Fitting a minibinder to an L,D-transpeptidase

This site on an L,D-transpeptidase from Cyanophyceae poses a mixed chemical problem. Exposed strand backbone needs hydrogen-bond partners to replace any water displaced, while hydrophobic and charged side chains lie close by.

Target: MARAIYTLKQSDQRWIQVDLSEQNLIAWEGNKPVYAVTISSGKRSTPTLVGTFKVQTKHRKTRMRGPGYNVPNVPHTMYYYRGYAIHGAYWHKKFGTPVSHGCVNVAPNHAKWIFEWASVGTPVIVKK

Starting binder: MVLLFEGRRYPLESLDVDDYLLTGHRVRTPDGEYNLVIRVTPVADGRYRAKIVTADGRVAEATVERR

The two are predicted to dock like this:
Amino acid sequence: MARAIYTLKQSDQRWIQVDLSEQNLIAWEGNKPVYAVTISSGKRSTPTLVGTFKVQTKHRKTRMRGPGYNVPNVPHTMYYYRGYAIHGAYWHKKFGTPVSHGCVNVAPNHAKWIFEWASVGTPVIVKK
Amino acid sequence: MVLLFEGRRYPLESLDVDDYLLTGHRVRTPDGEYNLVIRVTPVADGRYRAKIVTADGRVAEATVERR
């Protein structure tokens, strides 16, 4: 993880850092932070997975289904590993508190900004 | 809104602390780079403890005041 961050900060790449302990997301261009926001990650029973990933798919709106949830019209969704995504969350305002089923919940206006800034292949670094 | 950090005052044009305490906004610095406000927590009426990302990418604490 530290090597991946070091390499990204030496580059001109756009990349996303999610910090689970601070409950924030920082959008980076190389070593320059260009956007930052408080997020809500997975609750203890359904934790957000630590690791080095990249945006795999992007959906302006999508239905998200899983154990205990079925949410329509989820805005600005970027899947980065299996069913884990960064996405808008219109159904709650508990940003700063881990309440999700494992995805990275972002307030809708900020999810739009991040979605429009990022591309398929944009690195996503999830750290503690 | 005004960000107070390391003895300097920076205007915050679009920070909405009531509905969007969870968003970062750019802050102009003497170097032309921007510090981003990540999170604000009320400490008094019109005064907030803030976490910011500095121009060099560190997370630091600052104060945000109304006006």
């Amino acid at each position: 993880m530290a090597r991946a961050i070091y390499t990204l900060k030496q580059s001109d790449q756009r990349w996303i850092q999610v910090d689970l302990s601070e409950q924030n997301l920082i959008a980076w261009e190389g070593n320059k932070p260009v956007y930052a926001v408080t997020i809500s990650s997975g609750k203890r029973s359904t934790p957000t997975l630590v690791g080095t990933f990249k945006v795999q798919t992007k959906h302006r709106k999508t239905r998200m289904r899983g154990p205990g949830y079925n949410v329509p019209n989820v805005p600005h969704t970027m899947y980065y590993y299996r069913g884990y995504a960064i996405h808008g969350a219109y159904w709650h305002k508990k940003f700063g508190t881990p309440v999700s089923h494992g995805c990275v919940n972002v307030a809708p206006n900020h999810a739009k900004w991040i979605f429009e800034w990022a591309s398929v292949g944009t690195p996503v670094i999830v750290k503690k | 809104m005004v960000l107070l950090f390391e003895g300097r005052r920076y205007p915050l044009e679009s920070l909405d602390v009531d509905d969007y305490l969870l968003t970062g906004h750019r802050v102009r610095t003497p170097d032309g780079e921007y510090n981003l406000v990540i999170r604000v927590t009320p400490v008094a009426d019109g005064r907030y403890r803030a976490k910011i990302v500095t121009a060099d990418g560190r997370v630091a604490e600052a104060t945000v005041e109304r006006r």

All structures and binding changes here are computed by a model that judges each variant's interface, not measured. Each variant is made from the parent, the best design so far, and compared with it. Residues belong to the binder unless marked as the target's.

What does S14->D/T23->S/I38->G do, when S14 has no steady contact, loop residue T23 hydrogen-bonds to target H110, and strand residue I38 meets target N24 and bonds through its backbone to target T38? Predicted affinity is lower, and no reliable pose emerges. Glycine may loosen the strand, though its effect is not isolated.

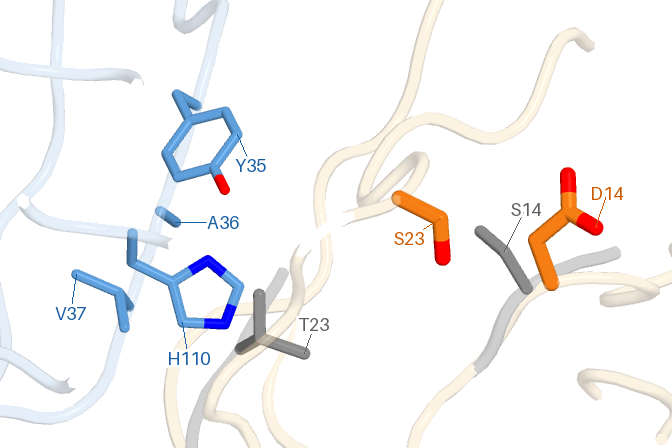
T23->S/S14->D on the parent's pose near target Y35, A36, V37 and H110, with old side chains gray, new ones orange and target residues blue. Only one of the repeated predictions is pictured each time, with dashes for its possible hydrogen bonds; the discussion ignores those that don't recur across predictions.

What about T23->A/N35->I, changing that partner of target H110 and a strand residue with no steady contact? It is predicted to strengthen binding and becomes the parent. A23 only grazes the target, and I35 finds no partner. I38 gains packing on target V37 and T38, while L22 leaves target T38 and F95, so the strand may sit more snugly.

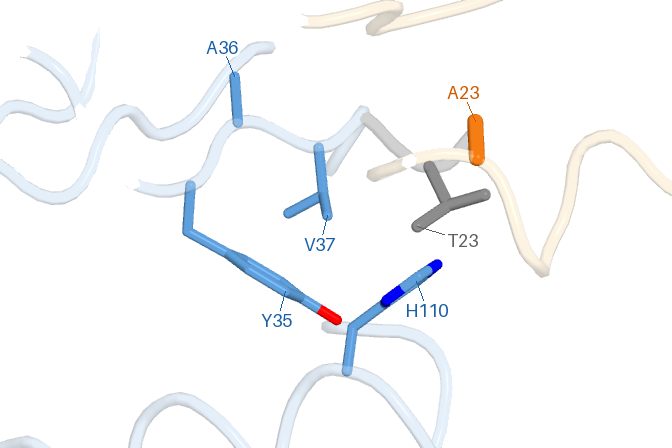
T23->A near target Y35, A36, V37 and H110.

How does L21->T/L36->M/A55->Y fare? Loop residue L21 contacts target K93, F95, A107 and H110, strand residue L36 covers target P33 through A36, and loop residue A55 brushes target N31 and P33. Predicted affinity is much higher, and all three swaps carry forward.

T21 bonds through its backbone to target N109 and H110, M36 covers target V34 through A36, and Y55 grazes target P33. H25 now rests on target Y35 and bonds to the backbone of target A36, while R26 bonds to that of target V34. Satisfying this exposed backbone may explain the gain, but no single swap can claim it.

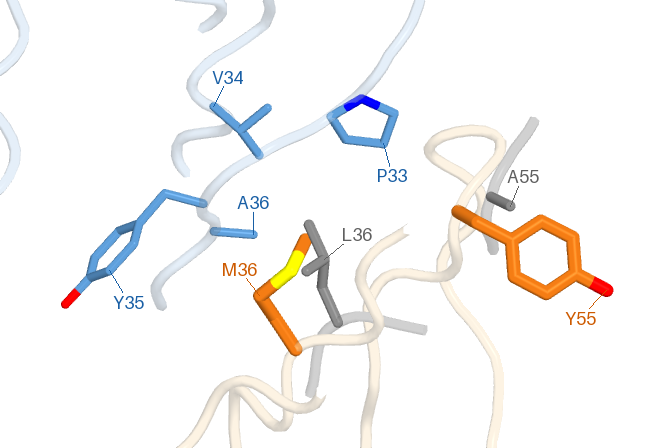
L36->M/A55->Y near target P33 through A36.

What follows from H25->R/Y34->L, where H25 contacts target Y35, A36 and H110, and strand residue Y34 lies against target V34? The pair is predicted to weaken binding greatly. R25 holds no steady contact, L34 only brushes the target, and T21 loses its bond to target H110. Flexible arginine may substitute poorly for a compact ring.

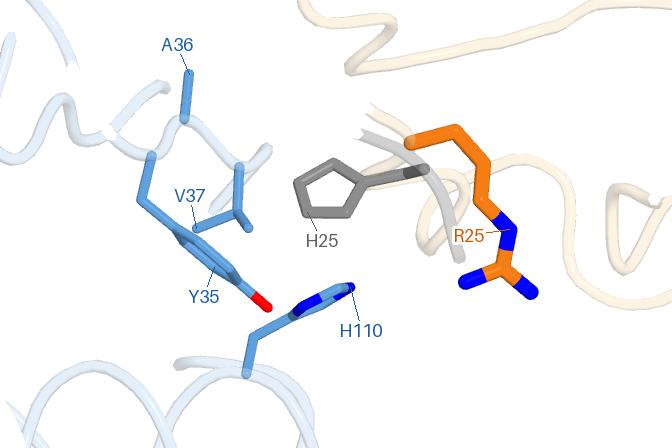
H25->R near target Y35, A36, V37 and H110.

And D19->L/Y20->E, replacing the loop's salt bridge to target K93 and its ring against target F95? Predicted affinity is far lower, with no dependable pose. Leucine cannot pair with a charge and glutamate has no aromatic face, so both may contribute.

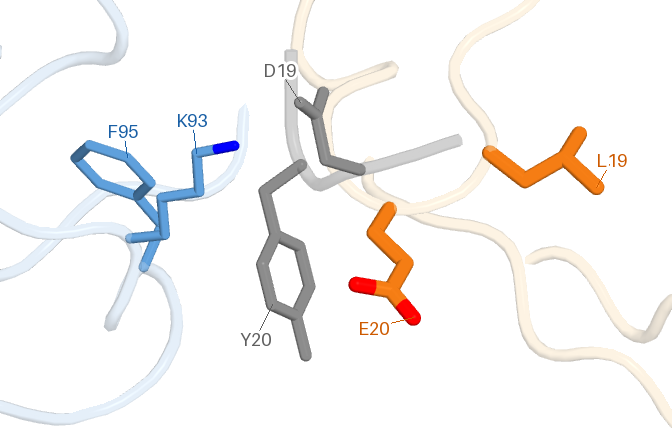
Y20->E/D19->L on the parent's pose near target K93 and F95.

What if the variant is Y20->E/E33->P, altering the partner of target F95 and a strand residue grazing target K32? It is predicted to weaken binding sharply, and its placement is uncertain. Besides the lost ring, proline may disrupt the strand's hydrogen bonding.

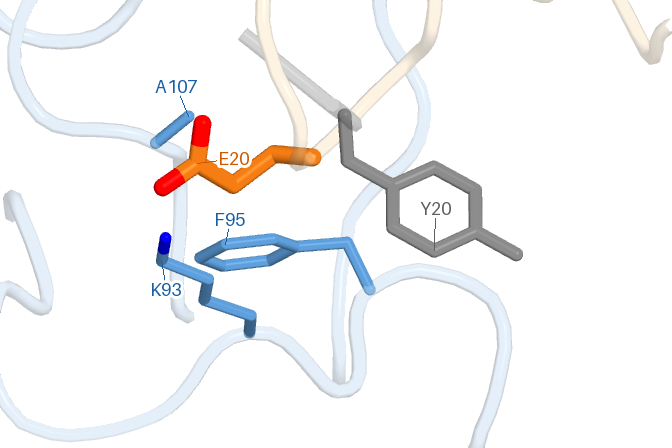
Y20->E near target K93, F95 and A107.

Where does T21->H/Y34->W/R39->Q lead, given that T21 bonds to target N109 and H110, Y34 meets target V34, and R39 bonds to the backbone of target F95? Predicted affinity is much lower. H21 and W34 lack steady contacts, Q39 only skims the target, and H25 and R26 leave target Y35. The larger side chains may not fit.

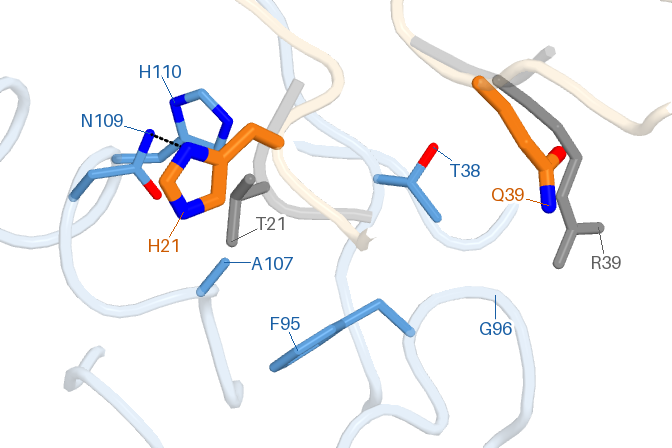
T21->H/R39->Q near target T38, F95, N109 and H110.

What happens with L4->I/D19->L/V59->T, when L4 has no steady contact, D19 pairs with target K93, and strand residue V59 brushes target E22 and N24? These swaps are predicted to weaken binding greatly. I4 and T59 resemble their predecessors in contacts, but L19 is unpaired, Y20 leaves target F95, and H25 leaves target Y35 and A36. The missing salt bridge is the likeliest cause.

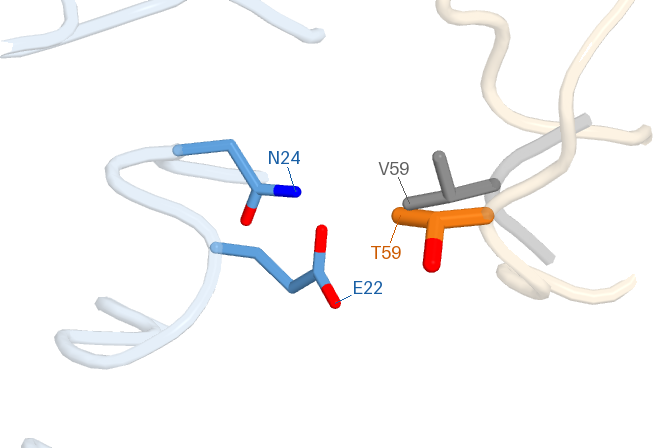
V59->T near target E22 and N24.

How about D19->W/Y20->S/A23->N, changing the partners of target K93 and F95 and a light contact with target N109? Predicted affinity is far lower. W19 reaches target F95 and N23 engages target V37, T38 and H110, but S20 has no partner. The new contacts apparently cannot replace the salt bridge and H25's lost hold on the target strand.

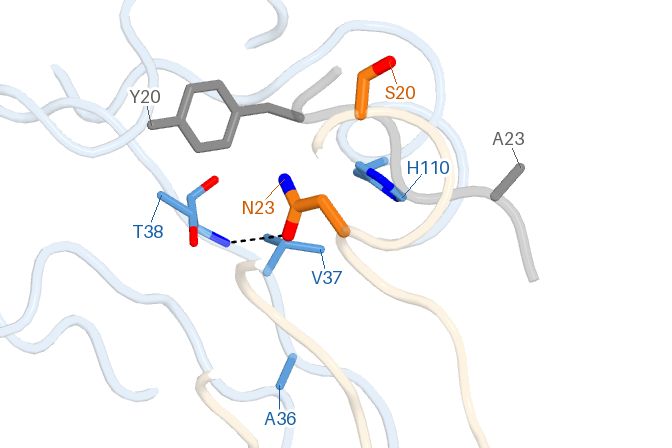
A23->N/Y20->S near target A36, V37, T38 and H110, with the parent laid onto the new pose.

What does Y20->E/M36->L/V37->S bring, with Y20 on target F95, M36 along target V34 through A36, and binder V37 lacking steady contact? It is predicted to weaken binding substantially. L36 keeps that packing and adds target P33, and S37 grazes target A36, but E20 is disengaged and H25 and R26 leave target Y35. Extra strand packing seems insufficient compensation.

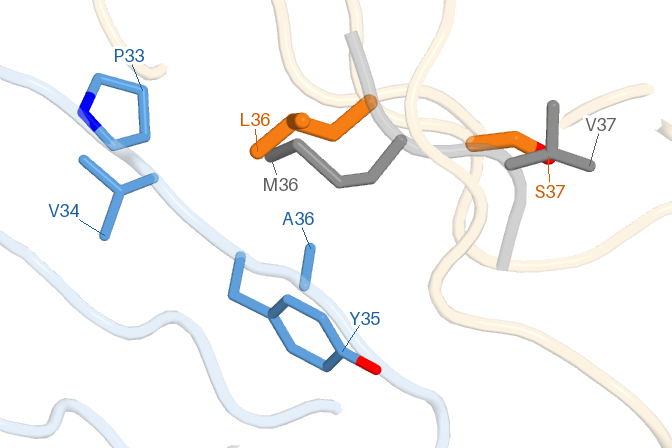
M36->L/V37->S near target P33 through A36.

What of V37->S/Y55->A, where binder V37 has no steady partner and Y55 brushes target P33? Predicted affinity is much lower. Both new residues touch the target lightly, yet the pose shifts and Y20, T21 and H25 lose contacts. Direct contacts do not explain this; valine may help keep the strand in shape.

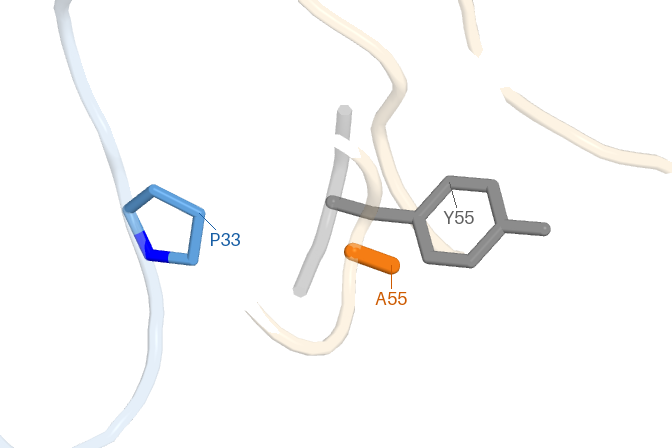
Y55->A near target P33.

How does Y20->E/V37->S compare, combining that strand swap with replacement of the ring on target F95? The combination is predicted to weaken binding greatly. E20 has no steady contact, S37 skims target A36, and the binder shifts, losing hydrogen bonds from T21 and H25. Either swap could unsettle the loop.

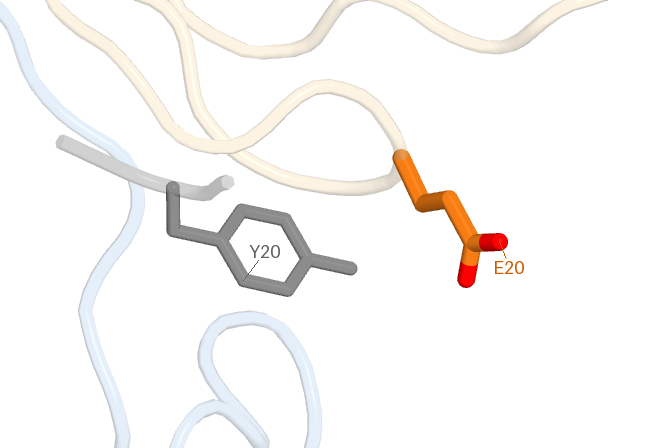
Y20->E, with the parent laid onto the new pose and no target residue close enough to draw.

What comes of I38->G/V59->T, when I38 lies on target A36 and V37 and bonds to target T38, and V59 grazes target E22 and N24? Predicted affinity is far lower, without a trustworthy pose. As before, glycine probably costs both packing and strand rigidity.

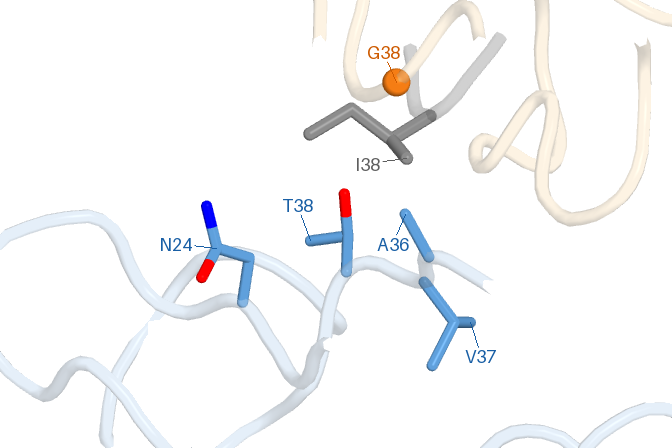
I38->G near target N24, A36, V37 and T38.

And Y20->R/E33->L/R39->K, where Y20 and R39 engage target F95 and E33 brushes target K32? This is predicted to weaken binding sharply. L33 rests against target K32, but K39 has no steady contact and R20 sits near target K93. Repulsion between those positive charges may contribute, as may H25's lost contacts.

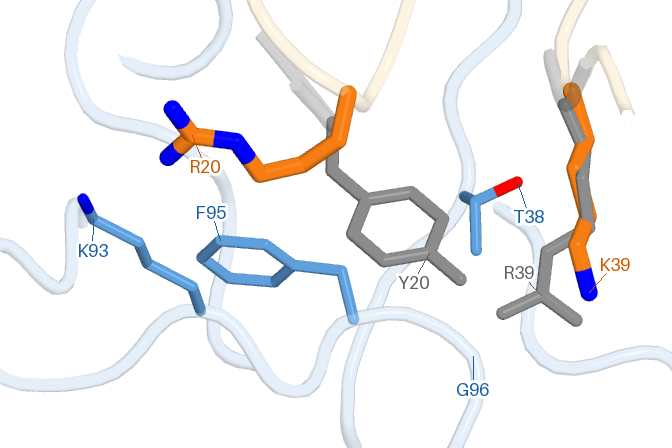
Y20->R/R39->K near target T38, K93, F95 and G96.

What results from D19->L/V37->S, changing the partner of target K93 and a strand residue with none? Predicted affinity is much lower, and the binder cannot be placed reliably. Losing the charge pair and a strand-favoring valine could both matter.

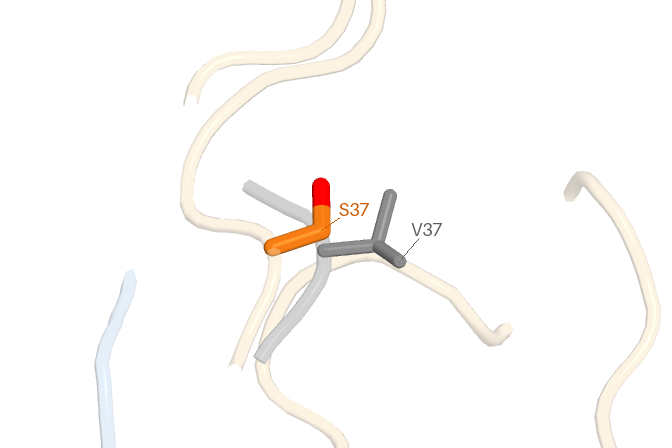
V37->S, with no target residue close enough to draw.

How does I38->F/Y55->L/V59->H perform, with I38 along target A36 through T38, Y55 grazing target P33, and V59 grazing target E22 and N24? It is predicted to weaken binding greatly. F38 adds target N24, H59 engages target E22 and N24, and L55 still brushes target P33. However, T21 and H25 lose hydrogen bonds, perhaps because added bulk displaces their loop.

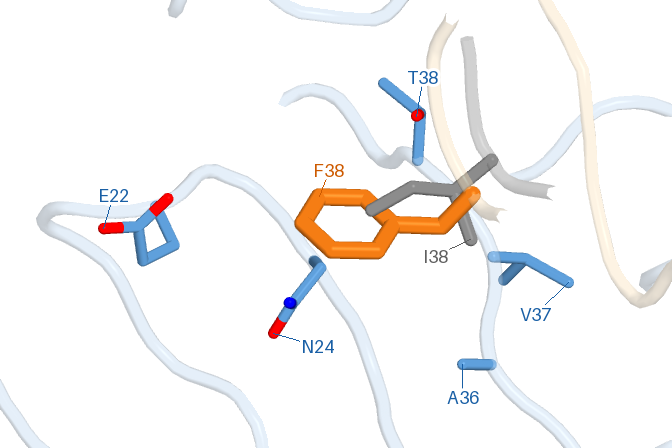
I38->F near target E22, N24, A36, V37 and T38.

What does V37->S/V59->T do, given no steady contact for binder V37 and light ones between V59 and target E22 and N24? Predicted affinity is far lower. Contacts at both positions are unchanged, but the pose moves and Y20, T21 and H25 lose partners. An indirect effect on the binder's sheet seems plausible.

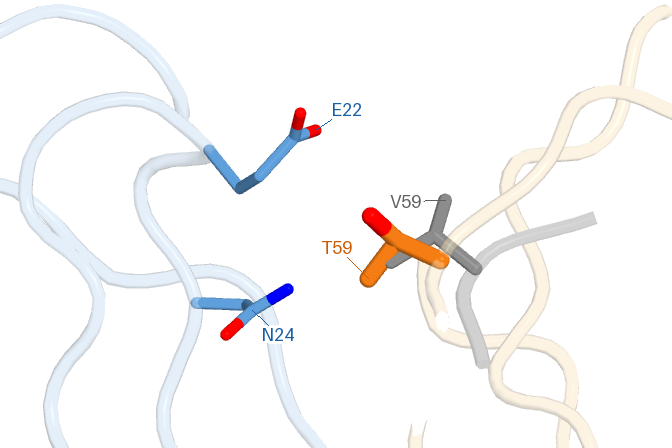
V59->T near target E22 and N24.

What about T21->L/H25->M/I38->V, where T21 bonds to target N109 and H110, H25 holds target Y35, A36 and H110, and I38 lines target A36 through T38? The variant is predicted to weaken binding substantially. V38 preserves its contacts and L21 trades target N109 for target F95, but M25 has no steady partner. Methionine probably cannot reproduce histidine's ring packing and hydrogen bond.

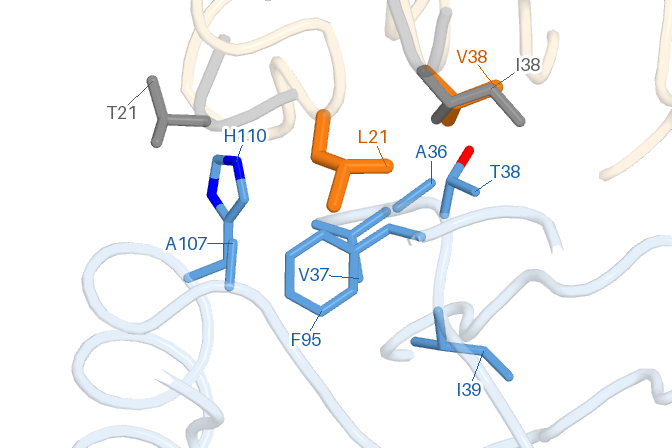
I38->V/T21->L near target A36, V37, T38, F95 and H110.

The best design overall carries L21->T/T23->A/N35->I/L36->M/A55->Y, with a confidently modelled interface and much higher predicted affinity than the start.

Final binder: MVLLFEGRRYPLESLDVDDYTLAGHRVRTPDGEYIMVIRVTPVADGRYRAKIVTYDGRVAEATVERR

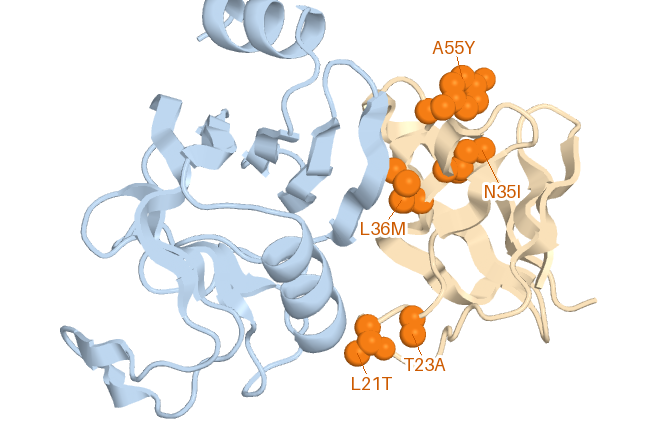
The final complex, with the target pale blue, the binder pale orange and changed side chains as orange spheres.

What does this target want from a binder? The predictions favor covering target V34 through T38 with hydrophobic side chains, here Y34, M36 and I38, while H25 and R26 hydrogen-bond to its backbone. Histidine at binder position 25 looks central, since every later variant with a reliable pose loses that position's packing on target Y35.

Around this core, they favor an acid at binder position 19 for target K93, an aromatic ring at 20 for target F95, and a small residue such as threonine at 21, whose backbone reaches target N109 and H110. R39 bonds to the backbone of target F95, K51 pairs with target E22, and V53 covers target I26 and A36.

The predictions disfavor variants with glycine at binder position 38, serine at 37, a charge at 20, or added bulk that comes at the expense of the loop's contacts. Because the swaps come in groups, each of these preferences remains an inference.